The site on this target, a PTS EIIA type-1 domain-containing protein from Bacilli, poses a problem of mixed chemistry. Hydrophobic side chains lie among histidines and acidic residues, beside a stretch rich in glycine and alanine. A binder has to cover the greasy surface without leaving buried polar groups short of partners.

Target sequence: MGKGAAIVPTAAGRVVAPFNGKVETIFHTKHAIGLKSEQGTELLIHVGIDTVKLDGKYFTSHVQSGDLIQAGDVLIDFDIEGIQQEGYDVTTPVIVTNTNDFLHKLMRKQMERLQ

Starting binder, a 94-residue minibinder: DELERLELALYRIAEKNPNLSIFKFFGDDGKRLFVIIIYKKKDGDKDDKRRFAYRMKRKIKRIIQRILKNYKLVKAYIDFEGNIFIVFFVLEKQ

Predicted complex (target, then binder):
Amino acid sequence: MGKGAAIVPTAAGRVVAPFNGKVETIFHTKHAIGLKSEQGTELLIHVGIDTVKLDGKYFTSHVQSGDLIQAGDVLIDFDIEGIQQEGYDVTTPVIVTNTNDFLHKLMRKQMERLQ
Amino acid sequence: DELERLELALYRIAEKNPNLSIFKFFGDDGKRLFVIIIYKKKDGDKDDKRRFAYRMKRKIKRIIQRILKNYKLVKAYIDFEGNIFIVFFVLEKQ
Repeated sequence: MGKGAAIVPTAAGRVVAPFNGKVETIFHTKHAIGLKSEQGTELLIHVGIDTVKLDGKYFTSHVQSGDLIQAGDVLIDFDIEGIQQEGYDVTTPVIVTNTNDFLHKLMRKQMERLQ
Repeated sequence: DELERLELALYRIAEKNPNLSIFKFFGDDGKRLFVIIIYKKKDGDKDDKRRFAYRMKRKIKRIIQRILKNYKLVKAYIDFEGNIFIVFFVLEKQ
């Protein structure tokens, strides 16, 4: 299994770059973004639960796919209160999408032993 | 334990489908469980890939509901952009 966390934003509705690298994909509804660091770490940040249904309302992107980024750059602004007033949860999954090669192999061997 | 059985079932699906990556983790509150599937394939027809993603969503939903007796499925949905499909399952412990 890969690594991930689900974060509840509490202050500003802002996604900032956690590292130097580039934007691999910004979703057209601007609620999700895929990043790749200079060291090759791939990260998916998905703002809110089922927020694709907001069709981009309450989200503003400051970047495009292919853009170079530096740690601290603002990537997405989102309106926490607006999203919550529409009935959506702002909990934000953050997933490291390319760390499962070694751990996945190890998990396979462990699961086979349990059978 | 039901979580171990789910992990085994998900592992078998990922083994048969190399374009899928599957993630399972708890939220910060320790009560919500996330199961997330990322399907990424550069080649192939977009409509075929979409149909595969929805088929996989149905298959994994059935597996989750069969195995996890102590969790309620709260939300299941698909996001997609370009060649990337993401299937989300959010569960809450009962």

The structures and binding effects described here all come from computation, not measurement. Each mutant is made from the current lead, the best binder so far, and compared with it.

## Mutant 1

Problem: Arg12Phe changes a helix residue with no steady target contact, and Phe25Tyr changes a strand 1 ring lying against target Gly4, Ala5 and Ile95. Do they improve the fit?

Solution: No, predicted binding worsens. Tyr25 trades target Ile95 for Ala6 and Pro93. Its hydroxyl may suit this nonpolar patch poorly, though Phe12 could also be responsible.

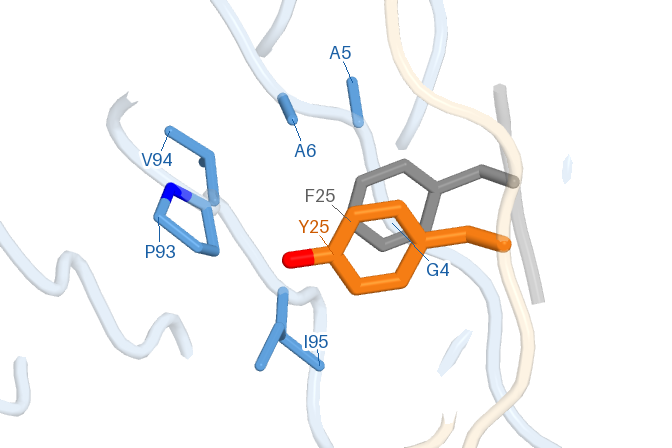
Phe25Tyr, with the old side chain gray, the new one orange, and target residues including Gly4, Ala5 and Pro93 blue. The close-ups each come from a single predicted structure, whose polar contacts are dashed; a bond that most other predictions lack is treated as absent in the text.

## Mutant 2

Problem: Binder Glu7 touches target Met1. Asp79, on binder strand 3, hydrogen-bonds to target His31 and His46 and contacts Phe27 and Val52. What do Glu7Leu and Asp79Tyr do to the strength of the complex?

Solution: They greatly weaken it in the prediction, and the binder cannot be placed reliably. A bulky ring may not fit between the histidines, but there are no dependable contacts to confirm this.

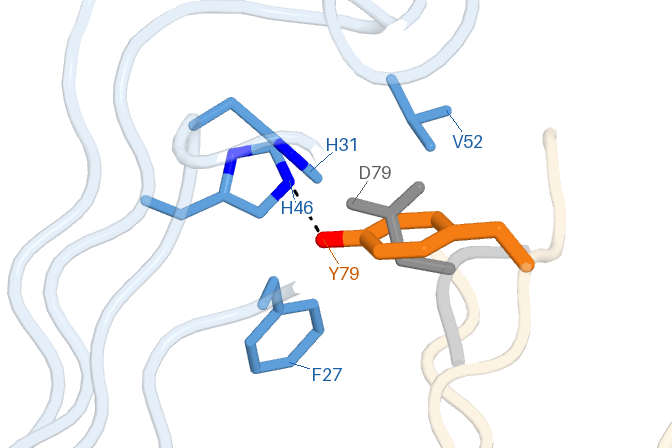
Asp79Tyr with target Phe27, His31, His46 and Val52.

## Mutant 3

Problem: Phe23Val shrinks a strand 1 residue touching target Gly2, Ile95 and Thr97, while Asp79Glu lengthens the acid bonded to target His31 and His46. Is binding better, or not?

Solution: Better, the prediction says, and this becomes the current lead. Val23 meets target Gly2, Lys3 and Ile95, Glu79 keeps the histidine bonds, and binder Ser21 gains a hydrogen bond to the target Thr97 backbone. The smaller residue may let its strand settle, or the longer acid may reach more comfortably.

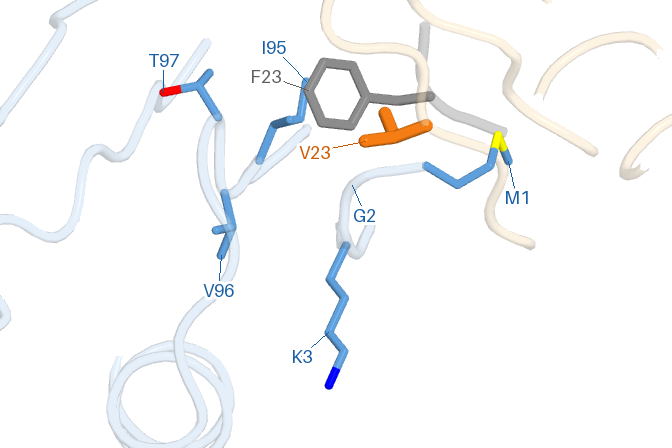
Phe23Val with target Gly2, Lys3, Ile95 and Thr97.

## Mutant 4

Problem: Binder Ile36, on strand 2, covers target Pro93 and Ile95. Binder Glu81, on strand 3, rests against target Phe27 and His28, hydrogen-bonding to the latter's backbone and side chain. How does binding shift, if at all, with Ile36Thr and Glu81Asp?

Solution: Predicted binding shifts downward. Thr36 loses target Pro93, and Asp81 keeps its hydrogen bonds but no longer packs against target His28. Thinner packing at either position could explain it.

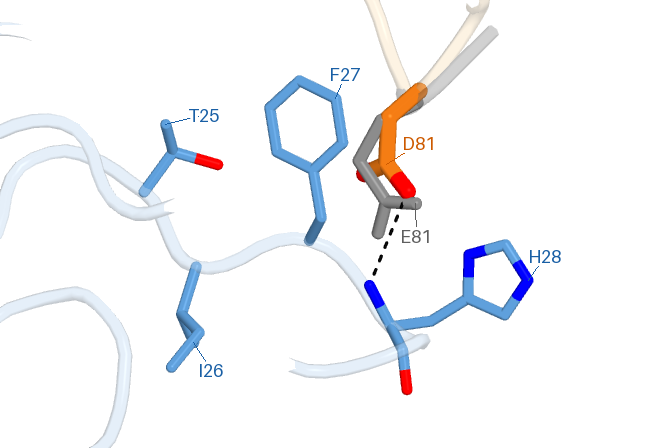
Glu81Asp with target Phe27 and His28.

## Mutant 5

Problem: Binder Ser21 bonds to the backbone of target Thr97, and binder Glu81 to target His28. Is binding preserved with Ser21Pro and Glu81Ser?

Solution: No, it is predicted to fall sharply. Pro21 makes no lasting contact, and Ser81 touches only target Phe27. The hydrogen bonds lost at both positions are the likely cost.

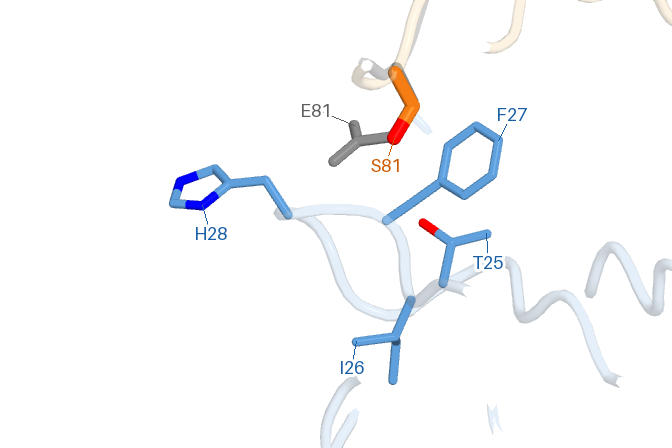
Glu81Ser with target Phe27 and His28.

## Mutant 6

Problem: Leu10Ile alters a helix contact with target Met1, and Ile86Met a strand 4 contact with target Phe27 and Leu44. Does this mutant bind more tightly or more loosely than the current lead?

Solution: Neither; its computed binding is similar, and the lead stays. Both residues keep their partners, and Met86 also reaches target His46. These positions seem to accept related hydrophobic shapes.

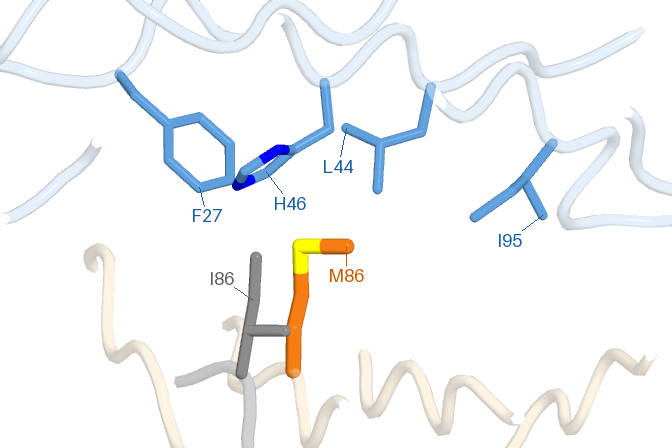
Ile86Met with target Phe27, Leu44 and His46.

## Mutant 7

Problem: Asp28Phe changes a binder loop residue that grazes target Ala6, Val8 and Gln115, and Glu81Thr replaces the partner of target His28. Do they improve complementarity?

Solution: No, predicted binding is far worse, with no trustworthy bound arrangement. Threonine may be too short to bond to target His28, though the new loop ring could contribute.

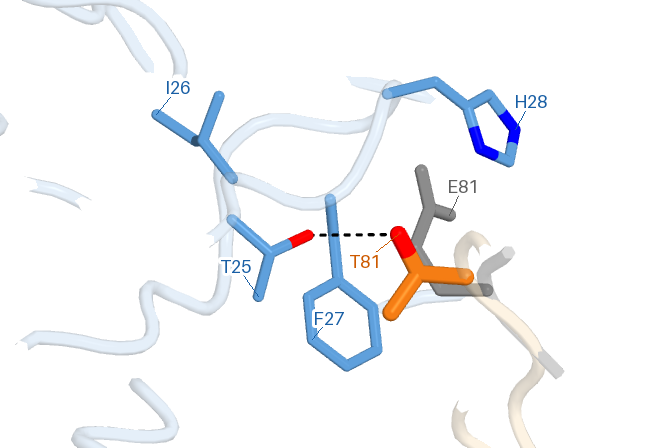
Glu81Thr with target Phe27 and His28.

## Mutant 8

Problem: Binder Tyr77, on strand 3, lies against target Ile49 and Asp50 and bonds to the Asp50 backbone. Binder Asn83, in a loop, has no steady partner. What do Tyr77Thr and Asn83Asp do to the complex?

Solution: They are predicted to strengthen it, and both are carried forward. Thr77 touches only target Asp50, binder Lys75 loses its salt bridge to that residue, and binder Ile84 gains target Phe27. These contacts do not readily explain the improvement.

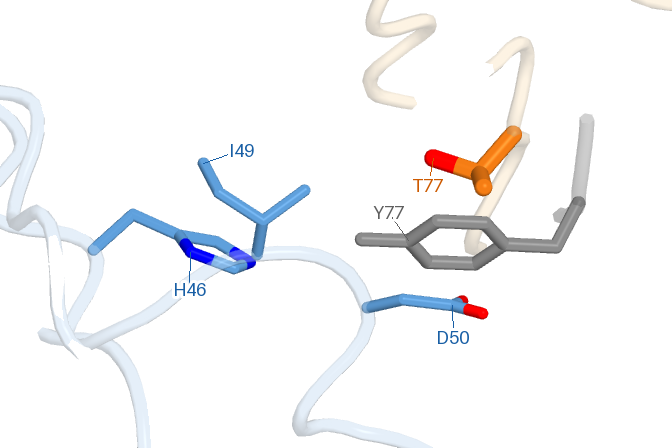
Tyr77Thr with target His46, Ile49 and Asp50.

## Mutant 9

Problem: Glu15Trp enlarges a helix residue without steady contact, and Glu81Asn replaces the acid facing target Phe27 and His28. Is binding better afterward?

Solution: No, it is computed to be worse. Trp15 only brushes target His104. Asn81 keeps the hydrogen bonds to target His28 but loses the packing, as aspartate does, suggesting that glutamate's length matters.

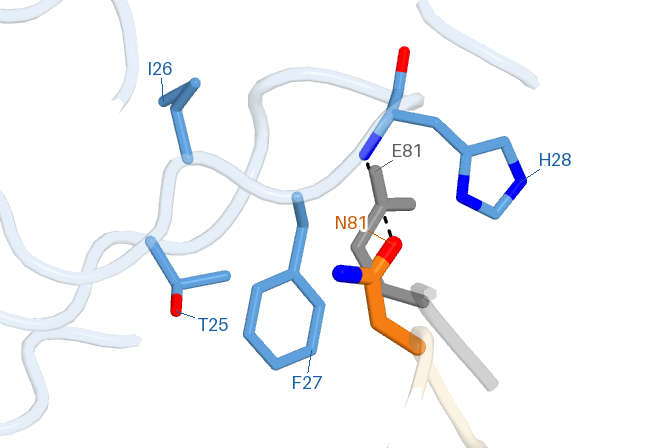
Glu81Asn with target Phe27 and His28.

## Mutant 10

Problem: On binder strand 1, Val23 meets target Gly2, Lys3 and Ile95, while Lys24 skims target Met1. Which way, if any, does binding move with Val23Ile and Lys24Arg?

Solution: Downward, in the prediction. Both keep the same partners, but binder Lys40 loses a hydrogen bond to target Thr97. Extra bulk at binder position 23 may nudge the sheet, though the evidence is thin.

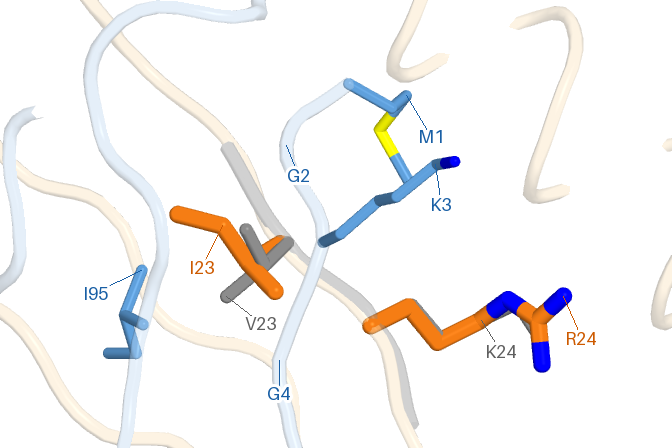
Val23Ile and Lys24Arg with target Met1, Gly2, Lys3 and Ile95.

## Mutant 11

Problem: Ser21Asn changes the strand 1 residue bonded to the target Thr97 backbone, and Asp45Thr a loop residue with no regular contact. Is binding preserved?

Solution: Yes, predicted binding is essentially preserved, and the lead stands. Asn21 keeps the bond and also leans on target Thr97, so an amide apparently can replace the hydroxyl.

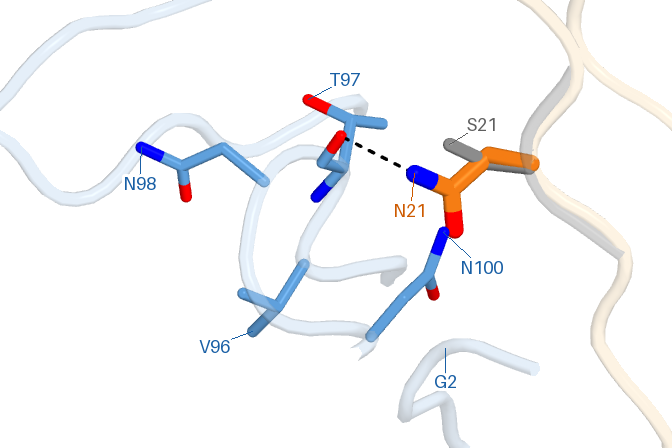
Ser21Asn with target Val96, Thr97 and Asn98.

## Mutant 12

Problem: Binder Glu4, in helix 1, has no steady contact, and binder Lys75, on strand 3, touches target Ile49. Do Glu4Asp and Lys75Arg tighten or loosen binding?

Solution: Neither, as modelled, so they are not kept. Arg75 exchanges that contact for a salt bridge with target Asp50, which may only repay the lost packing and the cost of shedding water.

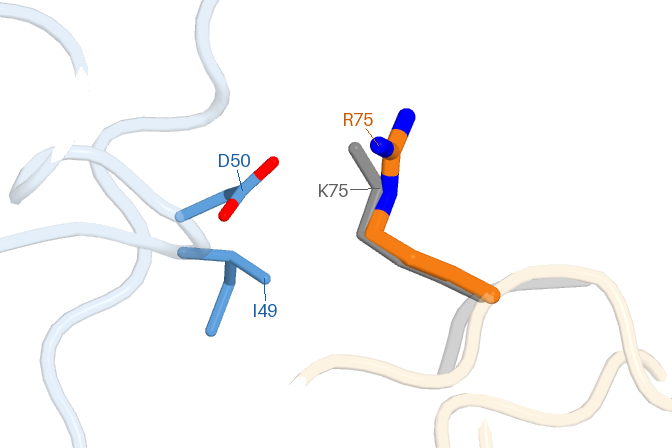
Lys75Arg with target Ile49 and Asp50.

## Mutant 13

Problem: Binder Leu8, in helix 1, lacks a steady partner. Binder Lys40, on strand 2, forms a salt bridge with target Glu42 and a hydrogen bond with Thr97. Do Leu8Phe and Lys40Trp improve the fit?

Solution: No, predicted binding is about unchanged, and the lead remains. Phe8 reaches target Met111 and Trp40 rests on target Gly34, perhaps offsetting the lost polar contacts.

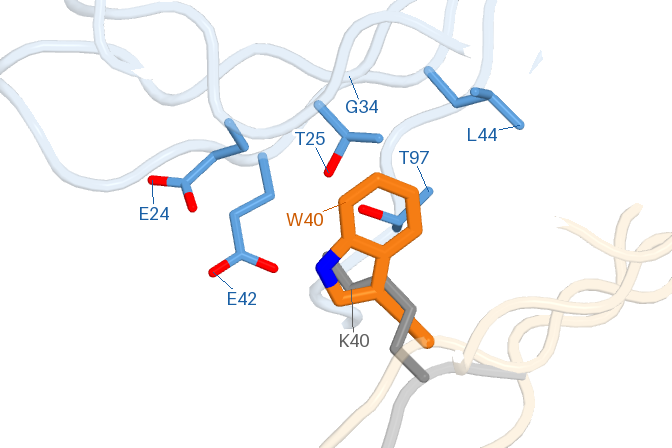
Lys40Trp with target Gly34, Glu42 and Thr97.

## Mutant 14

Problem: Ala14Lys changes a helix residue without steady contact, and Phe88Met replaces a strand 4 ring against target His46 and Ile49. What happens to the strength of the complex?

Solution: It is predicted to rise, making this the current lead. Met88 contacts target His46 and Pro93, while Lys14 finds no steady partner. A flexible chain may fit here better than a ring, although neither mutation is tested alone.

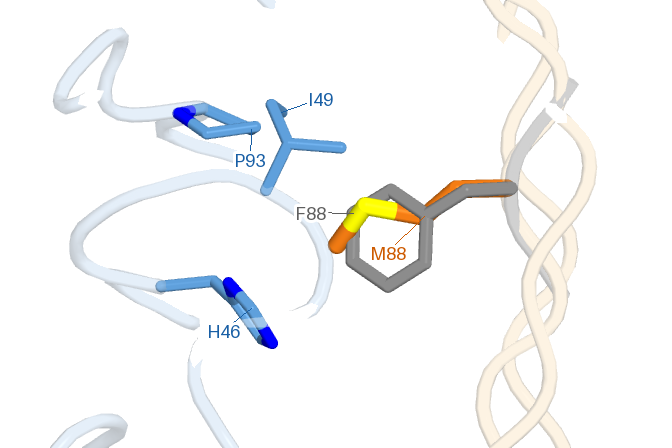
Phe88Met with target His46, Ile49 and Pro93.

## Mutant 15

Problem: Binder Ile13 has no lasting target contact, and binder Lys24 only grazes target Met1. Is binding better after Ile13Val and Lys24Met, or not?

Solution: Not better; it is predicted to be much the same, and the lead holds. Both replacements stay as uninvolved as the originals, which probably explains it.

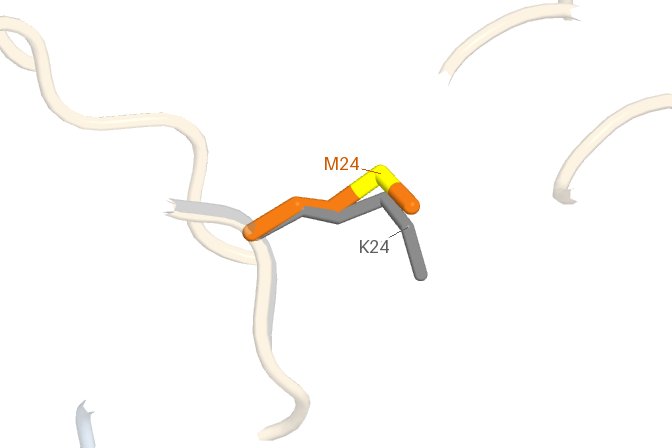
Lys24Met, with no target residue near enough to draw.

## Mutant 16

Problem: Ile38Thr changes a strand 2 residue covering target Leu44 and Ile95, and Lys61Glu reverses a helix 2 charge with no steady partner. Does binding shift?

Solution: Predicted binding does not notably shift, so neither is kept. Thr38 barely reaches the target, and binder Lys40 loses its salt bridge. Gains elsewhere may compensate, including binder Phe25 against target Ile95 and a salt bridge from binder Lys75 to target Asp50.

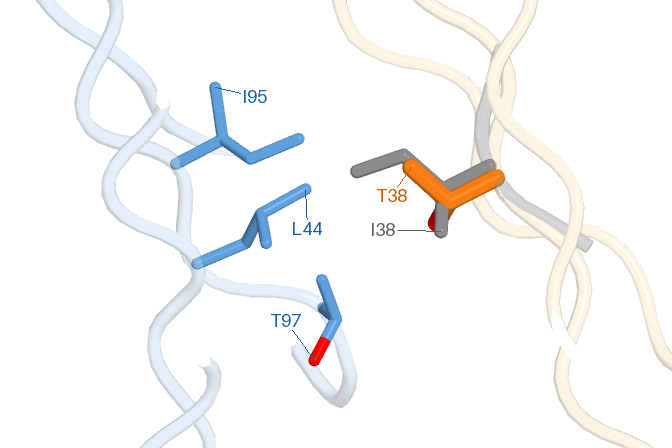
Ile38Thr with target Leu44, Ile95 and Thr97.

## Mutant 17

Problem: Binder Phe25 lies along target Gly4, Ala5 and Ala6, and binder Glu81 engages target Phe27 and His28. Is binding preserved with Phe25Leu and Glu81Ile?

Solution: No, computed binding is greatly reduced. Leu25 keeps its neighbors and adds target Pro93, but Ile81 retains only target Phe27. Its side chain cannot hydrogen-bond to target His28, making it the likelier cause.

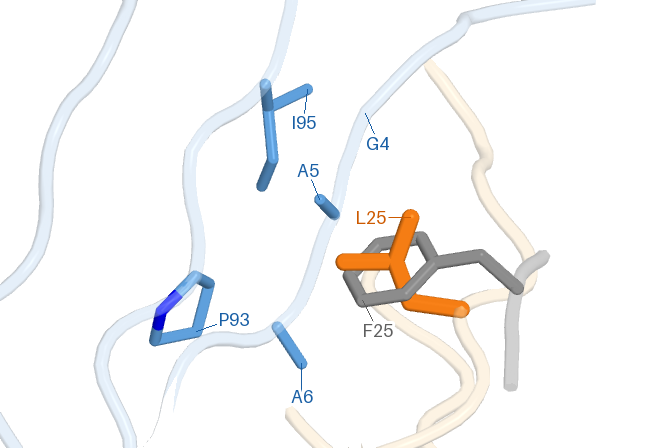
Phe25Leu with target Gly4, Ala5, Ala6 and Pro93.

## Mutant 18

Problem: Binder Lys16, in helix 1, has no regular contact, and binder Ser21 now simply rests against target Thr97. Is binding tighter or looser with Lys16Arg and Ser21Asn?

Solution: Neither; the mutant is expected to bind about as well, and the lead stays. Asn21 adds a hydrogen bond to the target Thr97 backbone, which may merely replace one to water.

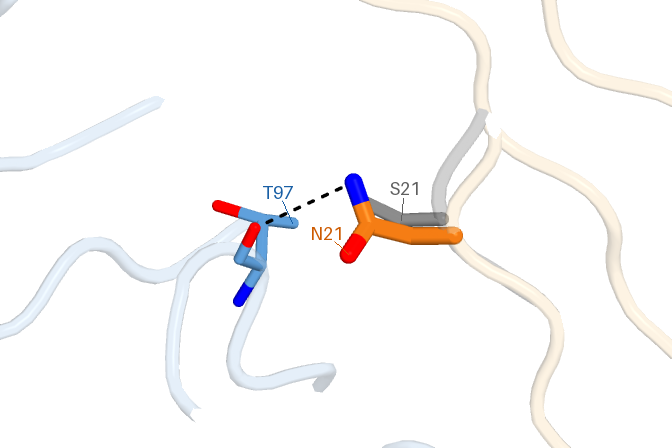
Ser21Asn with target Thr97.

## Mutant 19

Problem: Ile38Thr again changes the residue over target Leu44 and Ile95, now with Lys72Arg at a strand 3 position lacking steady contact. Does complementarity improve?

Solution: No, modelled binding is essentially unchanged, and neither mutation is kept. Thr38 again makes only glancing contact while binder Phe25 picks up target Ile95, possibly making up the difference.

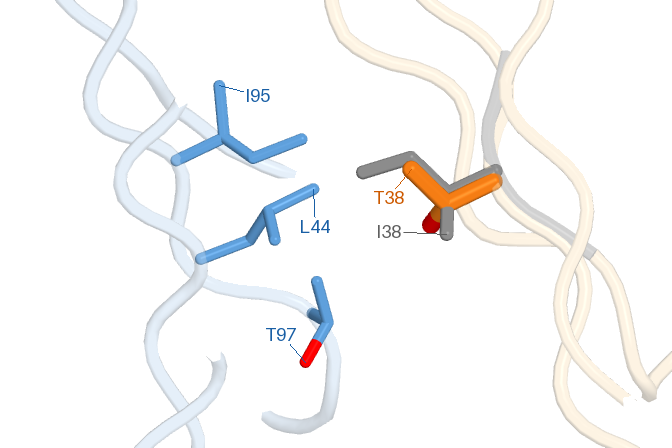
Ile38Thr with target Leu44, Ile95 and Thr97.

## What the target wants

The best design overall is mutant 14, which carries Ala14Lys, Phe23Val, Tyr77Thr, Asp79Glu, Asn83Asp and Phe88Met. It is predicted to bind far better than the starting design.

Final sequence: DELERLELALYRIKEKNPNLSIVKFFGDDGKRLFVIIIYKKKDGDKDDKRRFAYRMKRKIKRIIQRILKNYKLVKATIEFEGDIFIVMFVLEKQ

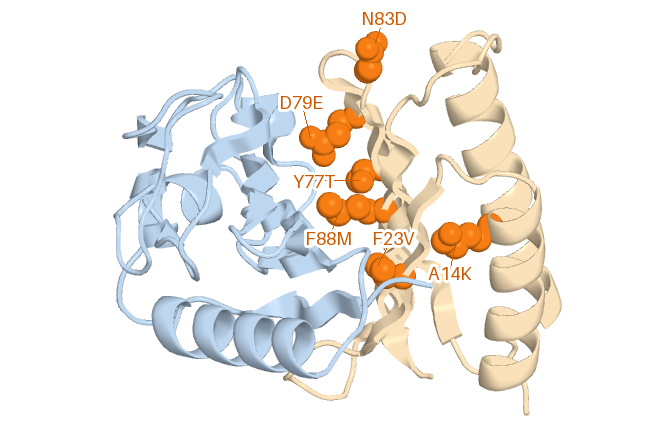
The whole final complex, with the target pale blue, the binder pale orange, and side chains that differ from the start as orange spheres.

The predictions favor a hydrophobic sheet with acids placed to meet the target's histidines. Binder Glu79 bonds to target His31 and His46, and binder Glu81 to target His28. Every mutant that replaces Glu81 fares worse, with smaller losses where those hydrogen bonds survive. Because mutations come in pairs, each single-position preference remains an inference.

For packing, the favored binder has a compact Val23 against target Gly2, Lys3 and Ile95, and Phe25 along target Gly4 to Ala6. Binder Ile36 covers target Pro93 and Ile95, binder Ile84 and Ile86 meet target Phe27, and the binder's flexible Met88 lies against target His46 and Pro93. A small binder Thr77 sits by target Asp50, while binder Arg32, never varied, pairs with target Asp89.

Binder positions 38, 40, 75 and 86 tolerate the substitutions tried, and an added hydrogen bond or salt bridge need not raise predicted affinity. The predictions argue against tyrosine at binder position 25 or 79, proline at 21, extra bulk at 23, threonine at 36 and, most consistently, giving up the glutamate at 81.